Researcher: A lone tryptophan sits among the strand residues of this site, which also includes several charged loop residues. The target is a DUF1579 domain-containing protein from Sphingomonadales, and the design is a 71-residue minibinder.

Target sequence: MPLPNMSGVRDFDFLHGKWRVTHHTLKGRLVGATQWEVAEGIDIVRPAFRGWGNSGRFMRLIDGEPYEGMPIRLYNPRDARWRIYWLDTLDQRMEPPLVGGFKDGKGLFYGEDQLRGKAIKTRFTWSKITSNTARWDQSFSDDSGKNWELNSVMDFRRDNSLPDNPVFPLPA

Starting binder: MTERERLERRRDELRNNLRVAHIQLEDVKNGPPKGDPQFASGPLGLAKMARIRRDIVSLKRQLAEVEAALA

Backbone model:
């Protein structure tokens, strides 16, 4: 029986800790939107699963209302790939994850979803990774990956002065 | 670029933004896909609909001004 491949298990270590996030969002998805919005948020990312994963608490206001997103990222040594889940407290279901990994300091993850009753492909990228920065972005495709529409960008800036368990209103 | 060409581009942009805003409003009302925070129900969904409705009013006013200038 071959040993598990643990070569990628530390690939998300850069993301552990406390972050200020500038979040750019396209105002409409796969409809030819050209306007973007920007908001500030906070993300607290902790190791979990005995070091084989992590969880995030991304917090921002959306149209003046508190929002919290909870990504869970898990490493699978059987295929040496990461799976990124988004848990939805209102839907009470775990959607299929985006699957991928890192190469040359950049992350690339793919998933499947539906929008307005039609199948779409989803893509996350991680880039611009340093000890104190990172960028995440999301793109959708409705043509099986031929064309991609960027619709969300998060620019992370580490801030170790943030509280471990922030609450709304978020610290300035 | 001529003034008319600039106004025509702005008209087209405003028309597209208005069309998109109506699609966004219907997306929030109908709730698809479930679990997407852009379509969240409750206070978040209500706030988003209110903002989108204000955007539609503003876009309609701006479009009328540009269309009058092109007439």

Modeller: The binder meets the target with two helices and the loop between them. All the structures and binding effects here are computed, and none is measured.

Researcher: The first round is D27A, in helix 1. The binder's aspartate forms a salt bridge with target R116. What happens?

Modeller: Predicted binding is reduced, so the starting design remains the incumbent, the best so far. Alanine still touches R116 but cannot pair with its charge, which probably explains the loss. Binder Q24 also loses target K27, and binder L44 loses target I62.

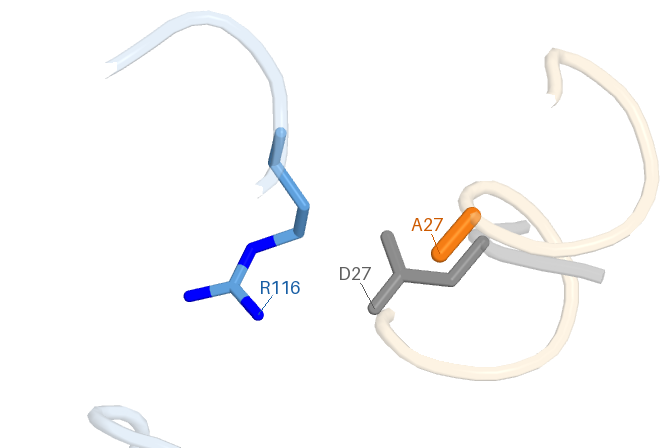
D27A beside target R116, with the old side chain gray, the new one orange and target residues blue. Each close-up shows one of several predicted models, with close polar atoms joined by dashes; a bond that most other predictions lack is treated as absent in the text.

Researcher: What about D27Q with P43A? Besides that same bridging aspartate, this replaces a helix 2 proline that grazes target E65.

Modeller: The pair is predicted to weaken binding. The binder cannot be placed reliably, so its new contacts are unknown. Losing the negative charge is again a plausible cause, though P43A may contribute.

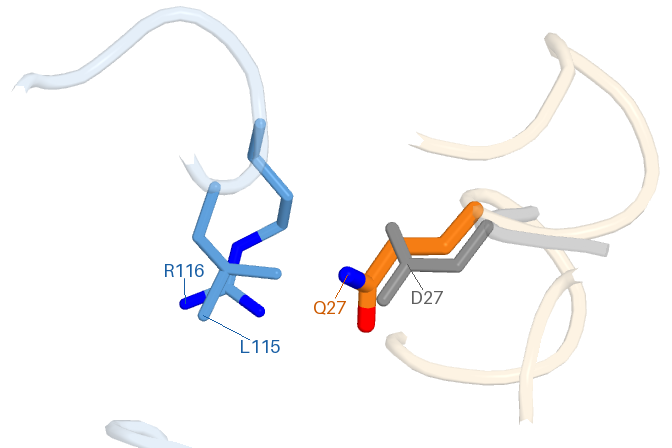
D27Q with target L115 and R116.

Researcher: Binder I23, in helix 1, rests against target V31. How does I23L fare?

Modeller: Predicted affinity is lower. Leucine still meets V31, so the contacts don't explain the result. Isoleucine branches closer to the backbone, and that shape may fit better here.

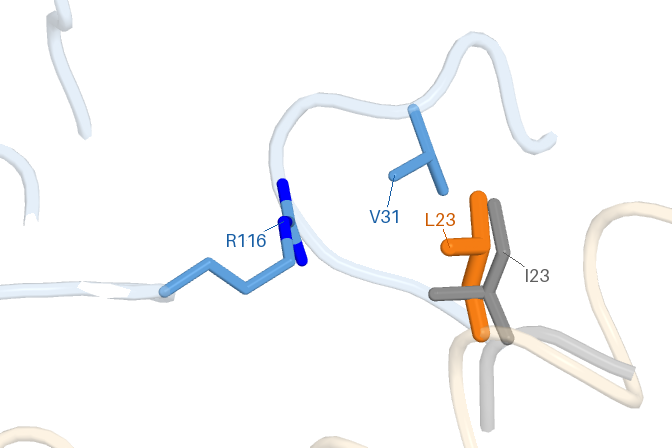
I23L with target V31 and R116.

Researcher: And I23E, at the same contact with target V31?

Modeller: Computed binding goes down sharply, and no dependable pose emerges. Pressing a carboxylate against valine would strip away water without supplying a polar partner. Together with the leucine result, this suggests that both hydrophobicity and shape matter.

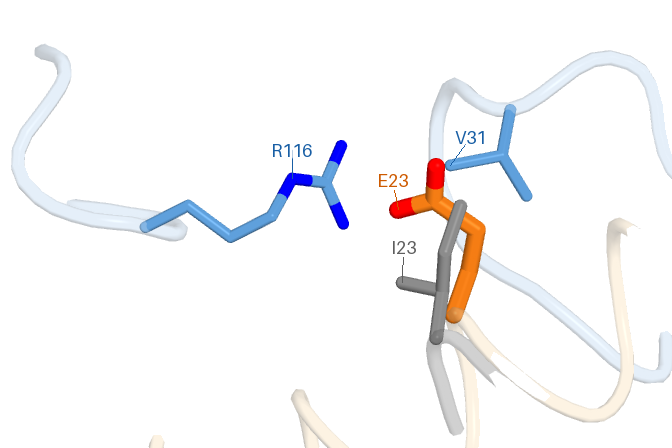
I23E with target V31 and R116.

Researcher: Also in helix 1, binder R19 hydrogen-bonds to the backbone of target V31. What does R19F do?

Modeller: It is expected to reduce affinity. Phenylalanine only brushes V31, and binder L44 loses target I62. The ring cannot donate that hydrogen bond and apparently gains too little packing to compensate.

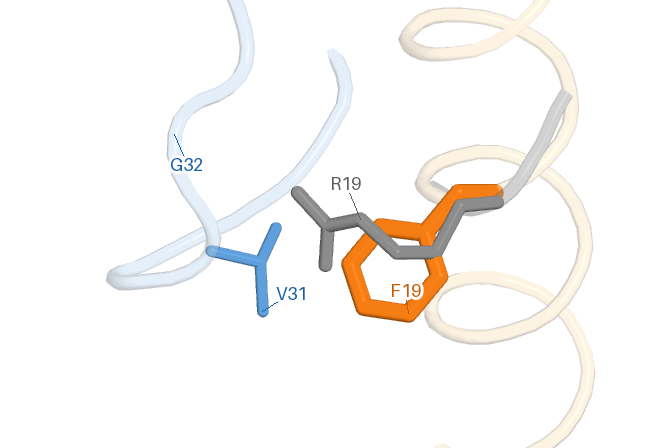
R19F with target V31 and G32.

Researcher: P32G replaces a proline in the binder's loop that has no lasting contact with the target. What is the result?

Modeller: Predicted binding is improved, and the P32G design becomes the incumbent. Glycine has no regular partner either, but binder F39 now lies against target L90. Proline restricts the backbone while glycine frees it, so the loop may settle more easily onto the target.

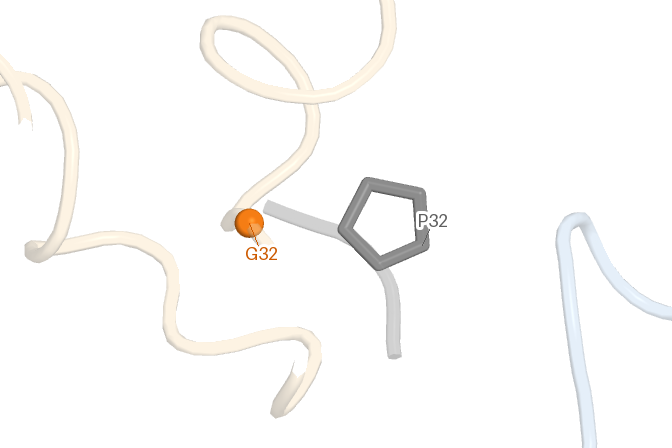
P32G with the old binder laid onto the new pose and no target residue near enough to draw.

Researcher: On that background come Q24E and L59Y. Binder Q24, in helix 1, touches target K27 and G28, while L59, in helix 2, has no consistent target partner.

Modeller: Computed binding goes up, and both substitutions join the incumbent. E24 keeps the same neighbours, Y59 lightly touches target K27 and Q35, and binder I23 reaches target R116. A negative charge near K27 may help, although no salt bridge appears between them. Neither substitution can be credited alone.

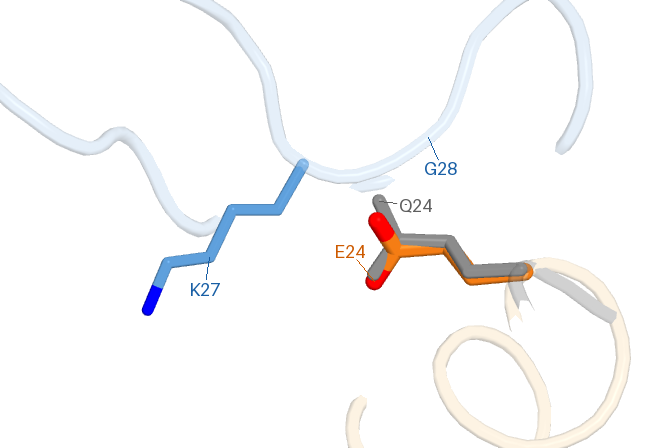
Q24E with target K27 and G28.

Researcher: Next is G35W in the binder's loop, where the glycine makes no persistent contact with the target.

Modeller: This is predicted to strengthen binding and is carried forward. Binder W35 lies against the target's own tryptophan, W86, along with L98, D113 and T122, and hydrogen-bonds to Q138. The large ring probably covers strand surface that glycine cannot reach, and its NH offers a hydrogen-bond donor.

Nearby, binder P33 gains target D113 and F140, and binder D36 recovers its starting salt bridge with target R29. Helix 1 gives up some packing against target G28 and R116.

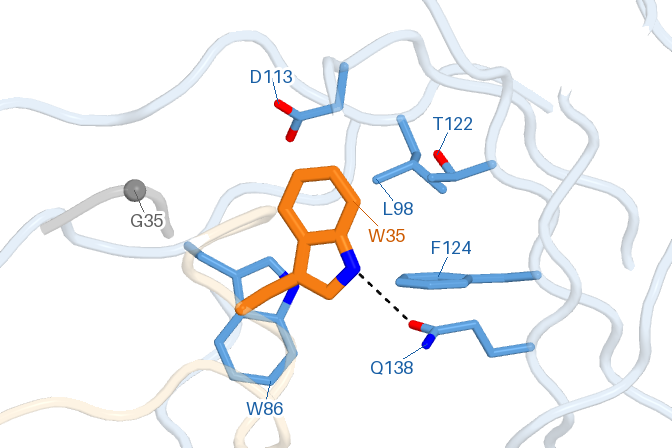
G35W with target W86, L98, D113, T122, F124 and Q138, the old binder laid onto the new pose.

Researcher: What about L44I with L46R, in helix 2? Binder L44 contacts target E65 and Y67, and L46 has no regular target contact.

Modeller: Predicted binding is essentially unchanged, so the incumbent stays. I44 keeps both neighbours and adds target I62, while R46 finds no stable partner. Position 44 seems to accept either branched hydrophobic side chain, though the two substitutions could offset each other.

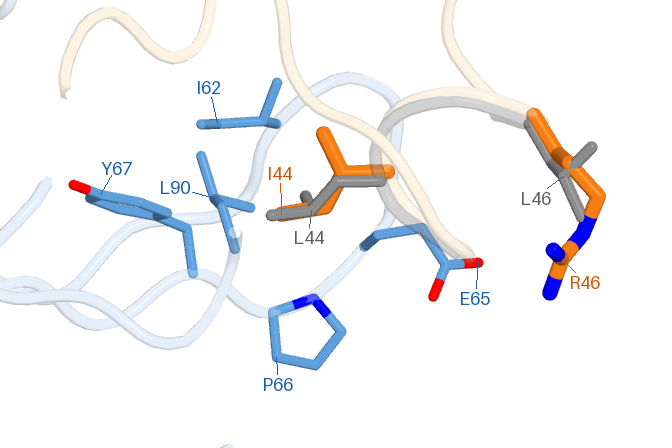
L44I and L46R with target I62, E65, P66, Y67 and L90.

Researcher: The next round pairs D27S with A47V. Binder D27 bridges to target R116, and A47, in helix 2, sits against target D63 and E65.

Modeller: Predicted affinity is much lower. Serine hardly reaches R116, while valine retains alanine's neighbours. Binder E24 leaves target K27 for G28 and a salt bridge with R116, which binder I23 also touches, yet this doesn't rescue the design. Losing aspartate fits the earlier results at that position. Valine may add a cost through its bulk and weaker preference for helices, but its share is unknown.

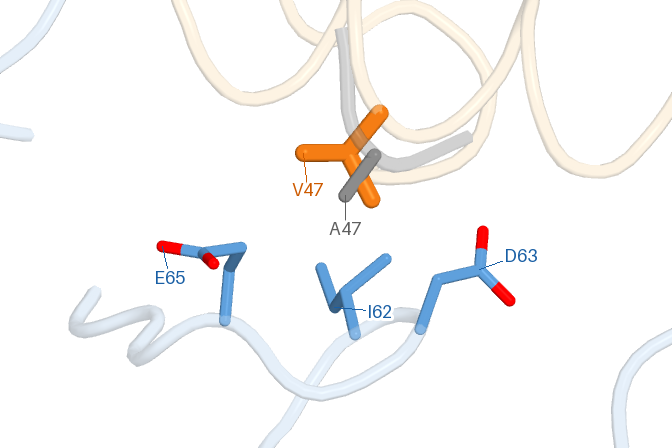
A47V with target I62, D63 and E65.

Researcher: L44I returns, now with K48M in the same helix. The leucine touches target E65 and Y67, and the lysine forms a salt bridge with target D63.

Modeller: Computed binding stays about level, and neither substitution is kept. I44 contacts target I62, E65, Y67 and L90, and M48 trades the bridge for contact with I62. In the binder's loop, P33 gains target I120 and K34 gains a backbone hydrogen bond to target D113. These additions may balance the lost charge pair.

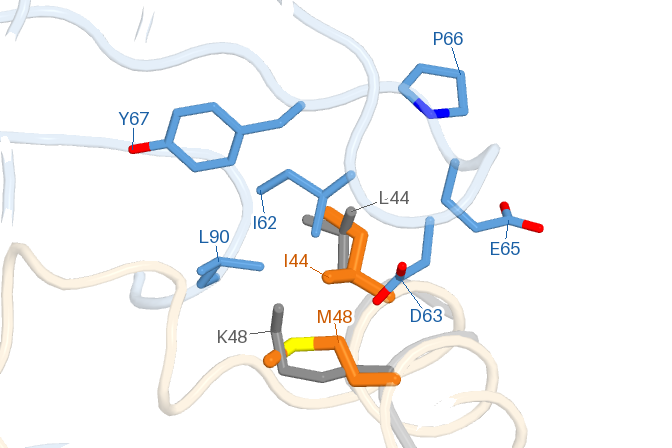
L44I and K48M with target I62, D63, E65, P66, Y67 and L90.

Researcher: How do Q38P and F39Y fare together? Both original loop residues lean on target R29, and F39 also meets target L115.

Modeller: They are expected to reduce affinity. P38 touches target L90 instead, and Y39 holds no lasting contact. Binder I23 and D27 gain packing with target R116, and binder K34 makes a backbone hydrogen bond to target D113. Losing the hold on R29 and L115 probably outweighs those gains, though either substitution could be responsible.

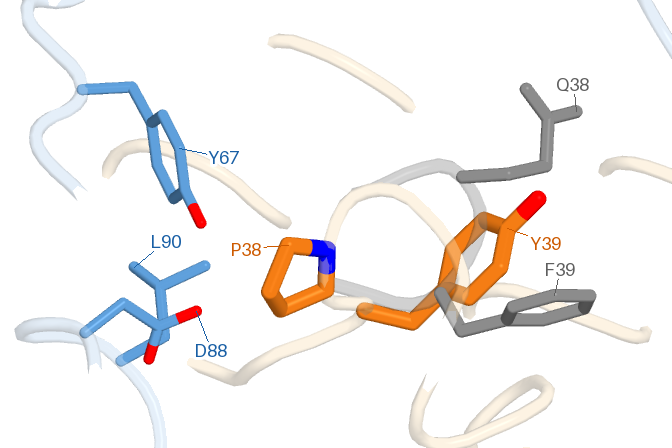
Q38P and F39Y with target Y67, D88 and L90, the old binder laid onto the new pose.

Researcher: And F39I alone, replacing the ring that meets target R29 and L115?

Modeller: Predicted binding is reduced. Isoleucine doesn't stay in contact, and other parts of the binder's loop let go: P33 of target F140, D36 of target Q138 and P37 of target I62. Helix 1 regains some packing with target G28 and R116. Phenylalanine may help seat the whole loop. Since tyrosine also disengages, albeit alongside Q38P, the fit may be quite specific.

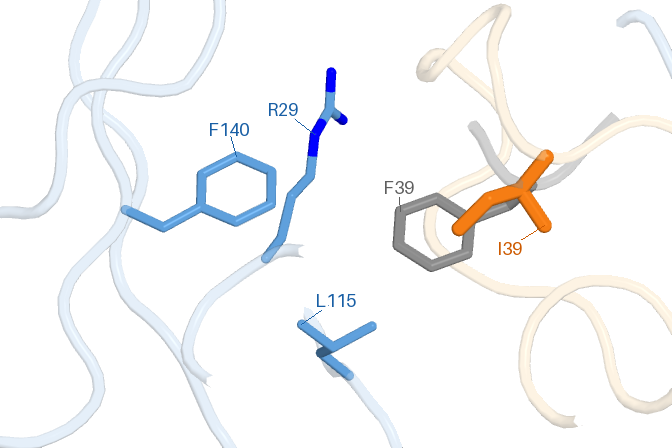
F39I with target R29, L115 and F140.

Researcher: Now E24A with D36P. Binder E24 touches target K27. Binder D36, in the loop, bridges to target R29 and hydrogen-bonds to target Q138.

Modeller: Computed binding goes down. A24 only skims K27, P36 has no consistent partner, and binder F39 loses target R29 and L115. Binder P33 gains a backbone hydrogen bond to R29, and helix 1 gains packing with target R116. The lost polar contacts are a likely cause, but this round can't separate the substitutions.

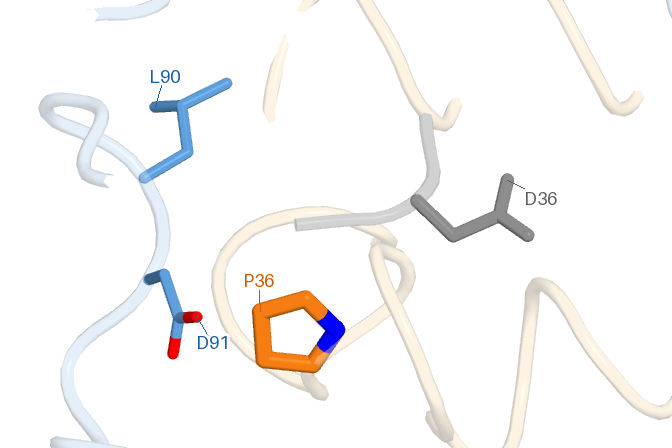
D36P from the paired substitution, with target L90 and D91 and the old binder laid onto the new pose.

Researcher: What does D36P do alone, replacing that partner of target R29 and Q138 while binder E24 stays?

Modeller: It too is predicted to weaken binding. Proline now lies against target L90 and D91. Binder W35 loses target W86 and binder P37 loses target I62 and Y67, while new packing appears at target Q114 and R116. D36P therefore carries a cost without E24A, probably because it removes aspartate's polar bonds and constrains the loop.

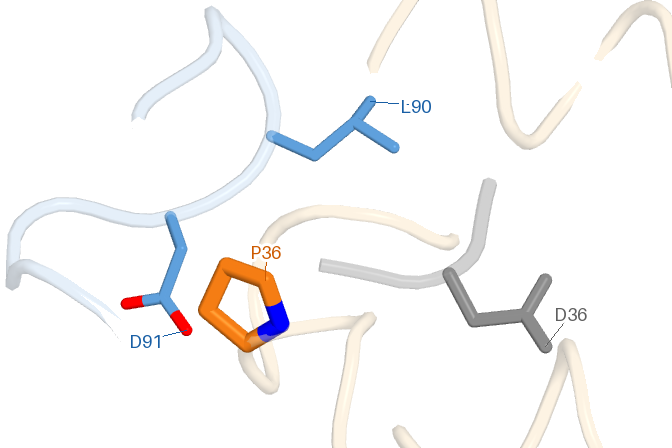
D36P alone, with target L90 and D91 and the old binder laid onto the new pose.

Researcher: Which design is best overall?

Modeller: The incumbent carrying Q24E, P32G, G35W and L59Y. Its predicted affinity is much higher than the starting design's, and its interface is modelled with confidence.

Final binder: MTERERLERRRDELRNNLRVAHIELEDVKNGGPKWDPQFASGPLGLAKMARIRRDIVSYKRQLAEVEAALA

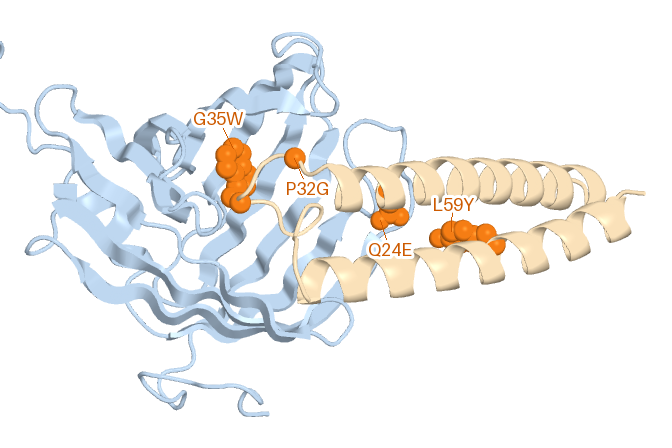
The final complex, with the target pale blue, the binder pale orange and side chains that differ from the start as orange spheres.

Researcher: What does this target want from a binder?

Modeller: In helix 1, the predictions favor a hydrogen-bond donor at 19 for the backbone of target V31, isoleucine at 23 against that valine, and aspartate at 27 opposite target R116. Glutamate at 24 and tyrosine at 59, both near target K27, are supported only as a pair.

In the binder's loop, they favor flexible glycine at 32, tryptophan at 35 reaching target W86, aspartate at 36 for target R29 and Q138, and phenylalanine at 39 against target R29 and L115.

In helix 2, binder R51 and D55 bridge to target D63 and K27, though no round tests them. Leucine or isoleucine appears acceptable at 44, as does methionine at 48 alongside that isoleucine.

The predictions argue against removing the charge at 27, introducing an acid at 23, trading the donor at 19 for a nonpolar ring, placing proline at 36 or replacing the phenylalanine at 39.